# Side-chain swaps in a minibinder against phosphoribosyl-ATP pyrophosphatase

The target was phosphoribosyl-ATP pyrophosphatase from Methylobacterium radiotolerans.

Target sequence: MTAYTLADLAALVASRAGTDPATSYTAKLLSEGPAKAAKKLGEEAVEAAIAAVQGDKTGLRNEAADVLYHLVVLLWAGGVELDAVMAELERRTAQSGIAEKAARRPA

Starting binder sequence: DEEEFVRSAIDRLRELAREASRGGDNESLLRYLLSVRGAWKEAEKRGISDETFLLLMAVAVRLFIDILEAFNQ

Modelled complex:
């Protein structure tokens, strides 16, 4: 069974980035510049936070999908590869585990 | 004007963030977030430039982080 991944979403965004903005929302969003994609990401992040605090699970799922989509669009607009982001997260996870262990045994 | 709107919105968000940091409860956090949403929708209605909107967003995000840090104390 193959689950849909962030890599699949990044590939979709890349494939649509070069298409006609009149026929693709992704292409339209990119044509308007990175500030527009950043604005959309912020809007969806606030909506996700609201849904979470309200306990609205369906709303949170939907807004989280919008957050992921606009984040991936913003990465494309900024020339940042998803793999680079994932490598940074992997690095932080290893460092956090080491730091967390040290903090737990200060005395 | 655009500058006055942004200044007023930031001042209101700061006040709500202080309340949320003091209270440490979901109701005050929700009030803060709903105010961010409201400022957002008003900014779009007024046609605030994307650059100015992102500055407002950056302040709102910083204040949100401050609230969450207070919750962890």
């Amino acid at each position: 069974m193959t689950a849909y991944t962030l890599a699949d979403l990044a590939a979709l965004v890349a494939s649509r980035a070069g298409t006609d903005p009149a026929t693709s929302y992704t292409a339209k969003l990119l044509s308007e510049g990175p500030a527009k994609a950043a604005k959309k990401l912020g809007e969806e992040a606030v909506e996700a936070a609201i849904a979470a605090v309200q306990g609205d699970k369906t709303g949170l799922r939907n807004e989280a999908a919008d957050v992921l989509y606009h984040l991936v669009v913003l990465l494309w607009a900024g020339g940042v590869e998803l793999d680079a982001v994932m490598a940074e997260l992997e690095r932080r996870t290893a460092q956090s585990g080491i730091a967390e262990k040290a903090a737990r045994r200060p005395a | 004007d655009e500058e006055e709107f942004v200044r007023s919105a930031i001042d209101r968000l700061r006040e709500l963030a202080r309340e949320a940091s003091r209270g440490g409860d979901n109701e005050s956090l929700l009030r803060y977030l709903l105010s961010v949403r409201g400022a957002w929708k008003e900014a779009e209605k007024r046609g605030i430039s994307d650059e100015t909107f992102l500055l407002l967003m950056a302040v709102a995000v910083r204040l949100f982080i401050d609230i969450l840090e207070a919750f962890n104390q």

Every structure and binding outcome described here was computed, not measured.

(1) M57->Q changed a methionine in the binder's third helix that lay against target K39 and G42. The swap was predicted to be harmless, with no clear gain, and the starting design remained the incumbent. Q57 still touched target K39 and formed a hydrogen bond to its backbone, which may have offset the lost contact with G42.

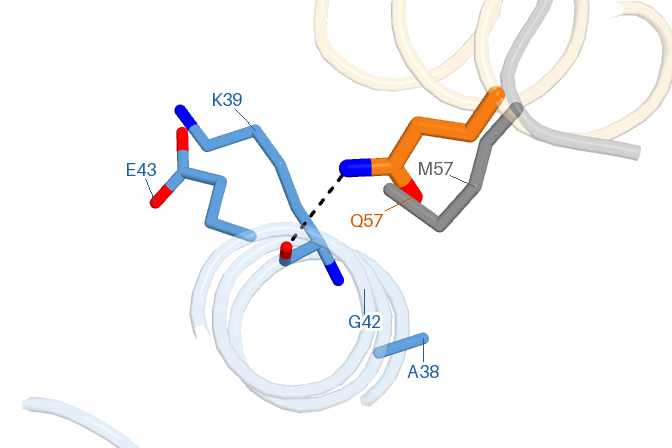
M57->Q is shown with target A38, K39, G42 and E43, with the old side chain gray, the new one orange and target residues blue, as in all close-ups. Each close-up shows one of several predicted models, with close polar atoms joined by dashes; the text goes by what most predictions agree on, which may be fewer bonds.

(2) D25->S replaced a binder loop residue that had no consistent contact with the target. Predicted binding was essentially unchanged, and the mutant was not kept. The serine also stayed clear of the target, so the charge here probably mattered little.

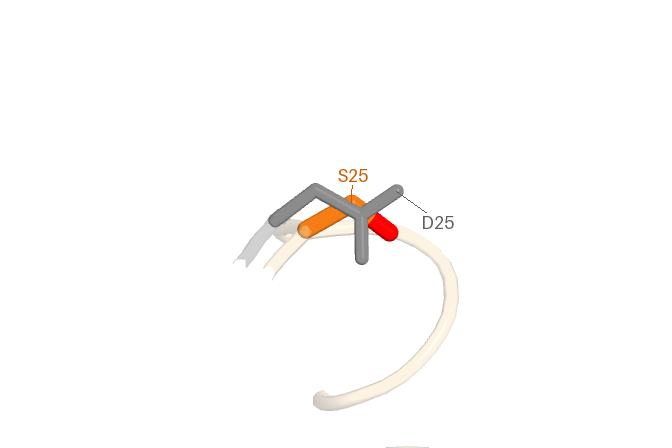
D25->S is shown, with no target residue near enough to be drawn.

(3) D50->T removed a third-helix aspartate that formed salt bridges with target K36 and K39. This mutant was predicted to bind about as well as the incumbent, which stayed in place. T50 rested against target A35 and K39. Close contact by a small side chain apparently made up for the lost charge pairing.

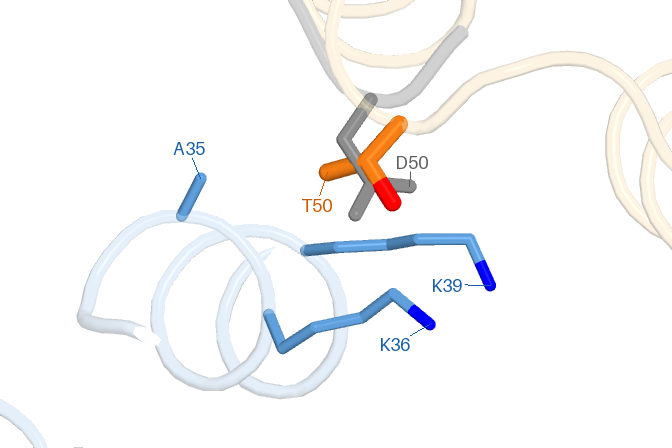
D50->T is shown with target A35, K36 and K39.

(4) L33->I/E44->I altered the binder's second helix. L33 had touched target A49 and I50, while E44 had paired with target K39 and sat near the like charge of target E43. The combination was predicted to be harmful and was dropped. The complex could not be modelled reliably, leaving no new contacts to interpret and no way to assign the loss to either swap.

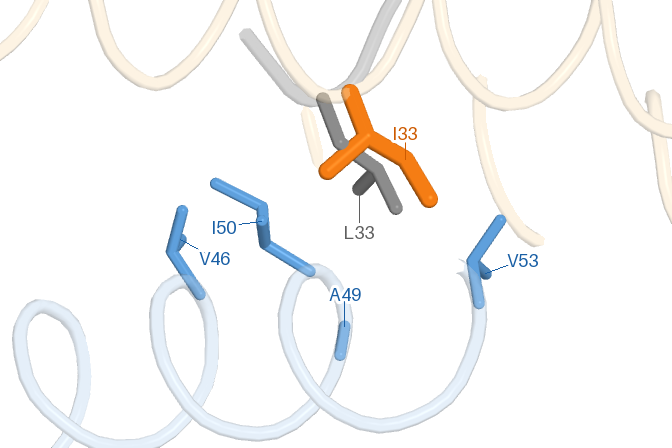
L33->I is shown with target V46, A49, I50 and V53.

(5) W40->F substituted a smaller aromatic ring for a second-helix tryptophan that covered target G42, E43 and V46. Predicted binding was stronger, and this mutant became the incumbent. F40 kept the contacts with target E43 and V46 but no longer reached G42. The compact ring may have settled against the target helix more easily than the bulky indole.

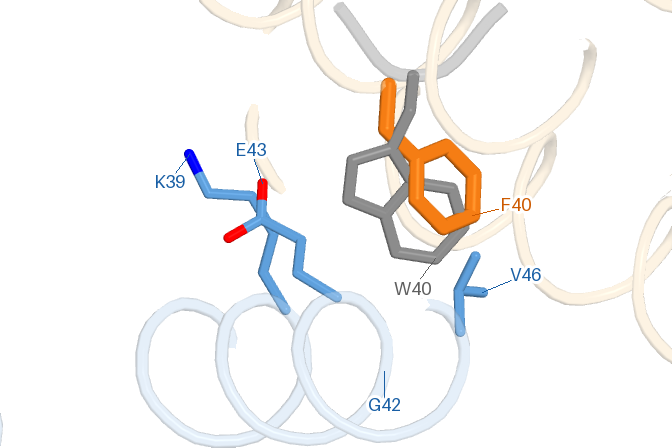
W40->F is shown with target K39, G42, E43 and V46.

(6) N26->H/E44->R changed an asparagine that touched target V53 at the start of the second helix, along with the glutamate beside target K39 and E43. The mutant was predicted to bind worse and was set aside. H26 only grazed target V53, R44 formed a salt bridge with target E43 in place of the one to K39, and binder F64 gained contact with target A49. Relieving the like-charge pairing was evidently not enough, although either swap could have caused the decline.

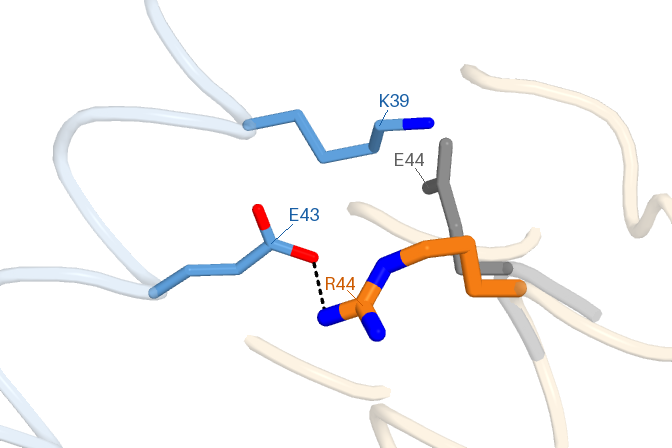
E44->R is shown with target K39 and E43.

(7) L30->N/D50->T replaced a second-helix leucine lying against target V53 and Q54, and the aspartate that met target A35, K36 and K39. Predicted binding was much weaker, so the incumbent stood. No dependable bound arrangement emerged. Because D50->T alone had been tolerated in the starting design, suspicion fell on L30->N, which put a polar amide where leucine had covered a nonpolar valine.

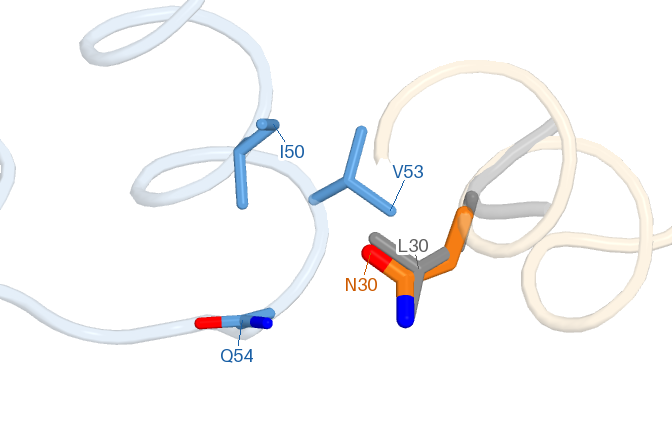
L30->N is shown with target I50, V53 and Q54.

(8) L33->I/K41->H combined a swap at the leucine facing target A49 and I50 with one at a second-helix lysine that had no lasting target contact. The pair was predicted to be very harmful and was discarded. The binder's placement was again uncertain. L33->I was shared with mutant 4, suggesting that a side chain branched next to the backbone fitted poorly here, but it was never tested alone.

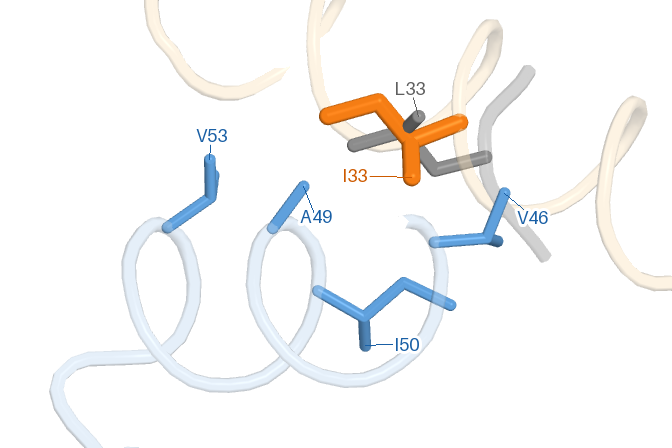
L33->I is shown with target V46, A49, I50 and V53.

(9) V61->F enlarged a third-helix residue that had made no regular contact with the target. The mutant was predicted to bind better and became the incumbent, retaining F40. The new ring reached target G42 and V46. Glycine has no side chain and leaves a hollow on a helix surface, which phenylalanine probably filled where valine had been too short.

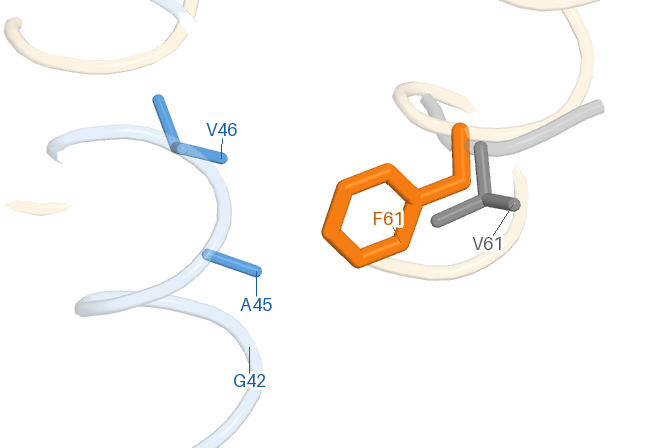
V61->F is shown with target G42, A45 and V46.

(10) F40->W/F61->L changed the rings that contacted target E43 and V46, and target G42 and V46, respectively. Predicted binding was far weaker, and both phenylalanines stayed. W40 regained target G42, but L61 merely brushed V46. Both swaps plausibly contributed, since tryptophan had already been the poorer residue at binder position 40 and leucine seemed unable to reach as far as phenylalanine.

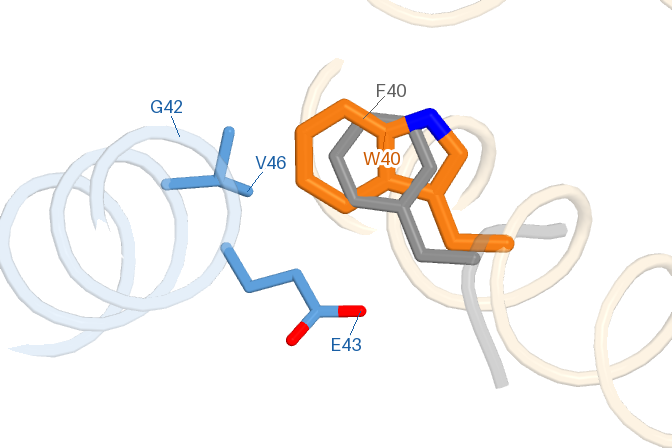
F40->W is shown with target G42, E43 and V46.

(11) L30->I exchanged the leucine against target V53 and Q54 for its isomer. This swap was predicted to be strongly harmful and was rejected. The model gave no trustworthy position for the binder. Size and hydrophobicity were preserved, so shape probably mattered: isoleucine branches closer to the backbone and is less suited to a helix. Leucine's particular fit could also account for mutant 7.

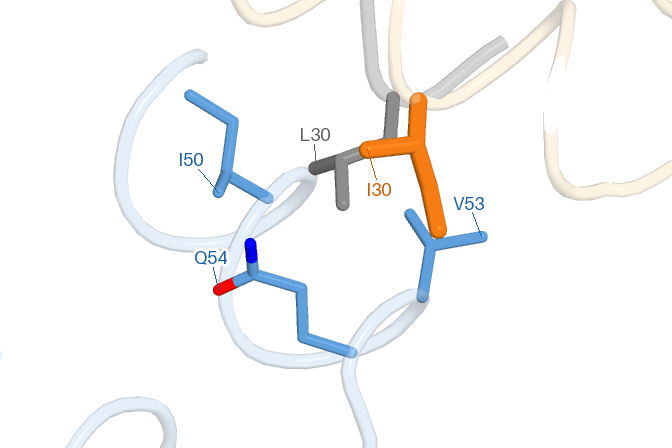
L30->I is shown with target I50, V53 and Q54.

(12) D50->Y/F64->V replaced the aspartate paired with target K36 and K39, and a third-helix phenylalanine touching target A49. The mutant was predicted to bind much worse and was not carried forward. Its interface could not be defined with confidence. Tyrosine may have crowded a site that accepted the smaller threonine, or valine may have fallen short of target A49.

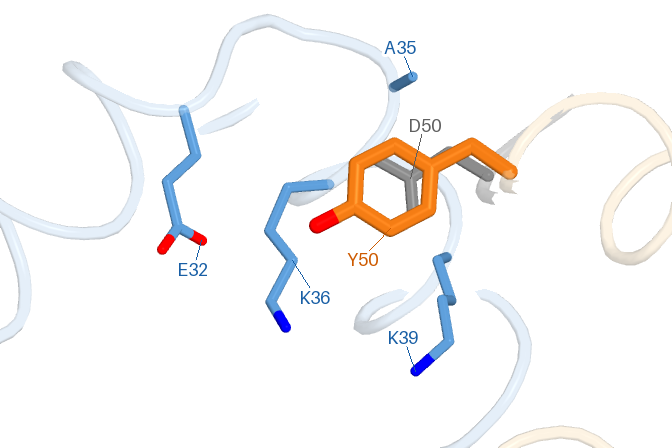
D50->Y is shown with target E32, A35, K36 and K39.

(13) N26->L made the binder residue beside target V53 nonpolar. Predicted binding was weaker, leaving the incumbent unchanged. L26 made only marginal contact with that valine, as histidine had in mutant 6, while binder D50 drew closer to target K36. Asparagine often stabilizes the start of a helix, and both replacements may have lost that local geometry.

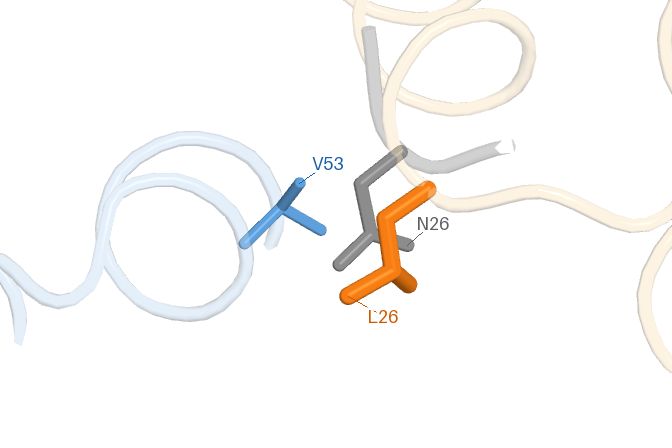
N26->L is shown with target V53.

(14) L34->R/F53->I changed a second-helix leucine touching target I50 and a third-helix phenylalanine spanning target K39 and E43. Together the swaps were predicted to be harmful, and neither was kept. R34 only skimmed target I50 and Q54, and binder I53 retained only target K39. Added contacts from binder L30 to target I50, and from binder D50 to target K36 and K39, did not compensate. Losing nonpolar cover over target I50 was a plausible cause, though neither swap was isolated.

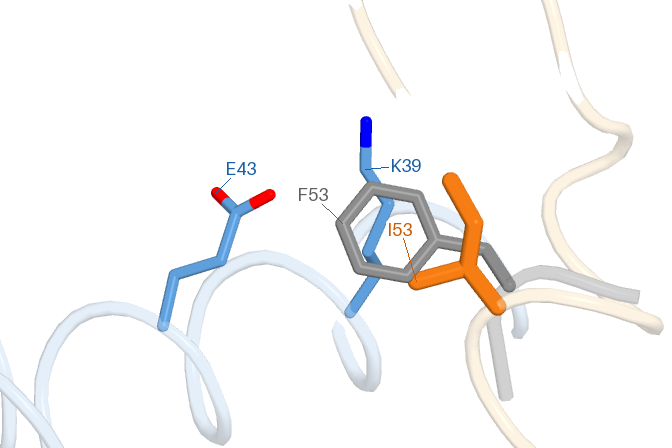
F53->I is shown with target K39 and E43.

(15) L33->F/L54->Y put aromatic rings in place of the leucine facing target A49 and I50 and a third-helix leucine facing target A35, A38 and K39. The mutant was predicted to bind far worse and was discarded. No reliable complex was obtained. Alanine-rich surfaces allow helices to approach closely, and either larger ring could have held them apart.

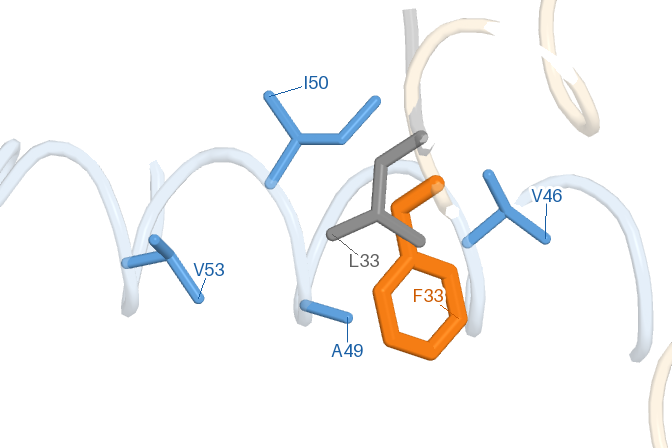
L33->F is shown with target V46, A49, I50 and V53.

(16) G38->D/F64->L altered a second-helix glycine with no persistent target contact and the phenylalanine against target A49. Predicted binding was weaker, and the incumbent held. Neither new residue engaged the target consistently, although binder R37 and D50 moved closer to target E47 and K36, respectively. Loss of the contact with target A49 was the simplest explanation, consistent with mutant 12, but an effect of the added aspartate could not be excluded.

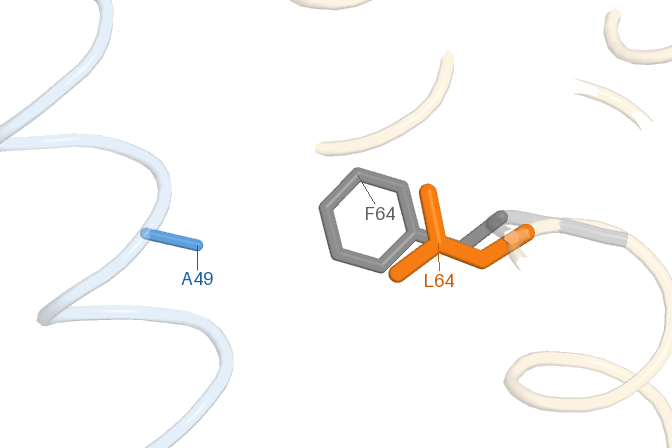
F64->L is shown with target A49.

(17) F53->V/M57->Q changed third-helix neighbors that touched target K39 and E43, and target K39 and G42, respectively. This mutant was predicted to bind much better and became the incumbent. Binder V53 touched target K39, while Q57 hydrogen-bonded to the backbone of that lysine and rested against target G42. Binder D50 fitted more closely against target K36 and K39, and binder E44 lost its salt bridge to K39. M57->Q alone had been neutral in the starting design, so the gain probably depended on the smaller valine, the phenylalanines introduced since, or both. Removing the ring at binder position 53 may have let the helix seat more closely, but that swap was never tested alone.

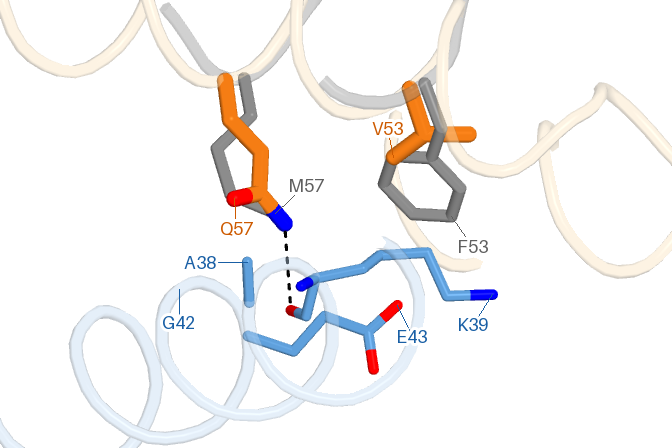
F53->V/M57->Q is shown with target A38, K39, G42 and E43.

The best design overall was mutant 17, carrying W40->F/F53->V/M57->Q/V61->F. It was predicted to bind far better than the starting design, with a confidently modelled interface.

Final binder sequence: DEEEFVRSAIDRLRELAREASRGGDNESLLRYLLSVRGAFKEAEKRGISDETVLLLQAVAFRLFIDILEAFNQ

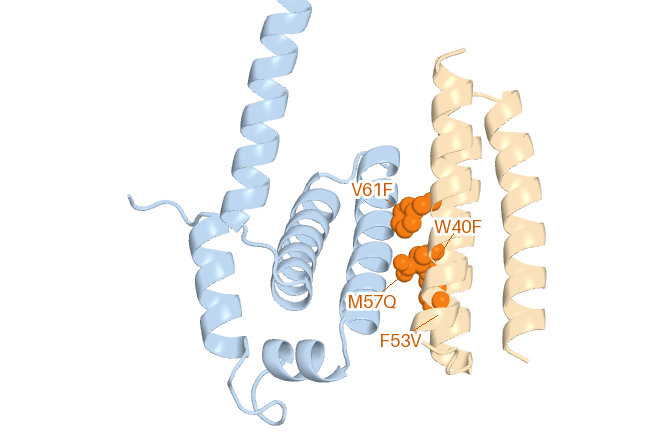
The final complex is shown with the target pale blue, the binder pale orange and the side chains that differ from the start as orange spheres.

The predictions favored a binder whose second and third helices closely covered the helical target surface from A35 to Q54. Around target G42, A45 and V46, they favored phenylalanine at binder positions 40 and 61, with binder F64 extending to target A49. The nonpolar patch of target A49, I50 and V53 was best served by binder L30, L33 and L34, flanked by N26, although only positions 26 and 30 were tested singly. Binder L29 and V36, and the salt bridge from binder R37 to target E47, also contributed contacts but were never varied.

Near target A35 to K39, the favored arrangement combined binder L54 with a small valine at 53 and a backbone-bonding glutamine at 57. Binder D50 paired with the target lysines, though threonine was tolerated there in the starting design. The predictions argued against isoleucine at binder position 30, leucine at 26 and tryptophan at 40. Less certainly, because the evidence came from paired swaps, they also disfavored polar or charged residues at 30 and 34, isoleucine at 33, aromatic rings at 33, 50 and 54, and shorter side chains at 61 and 64.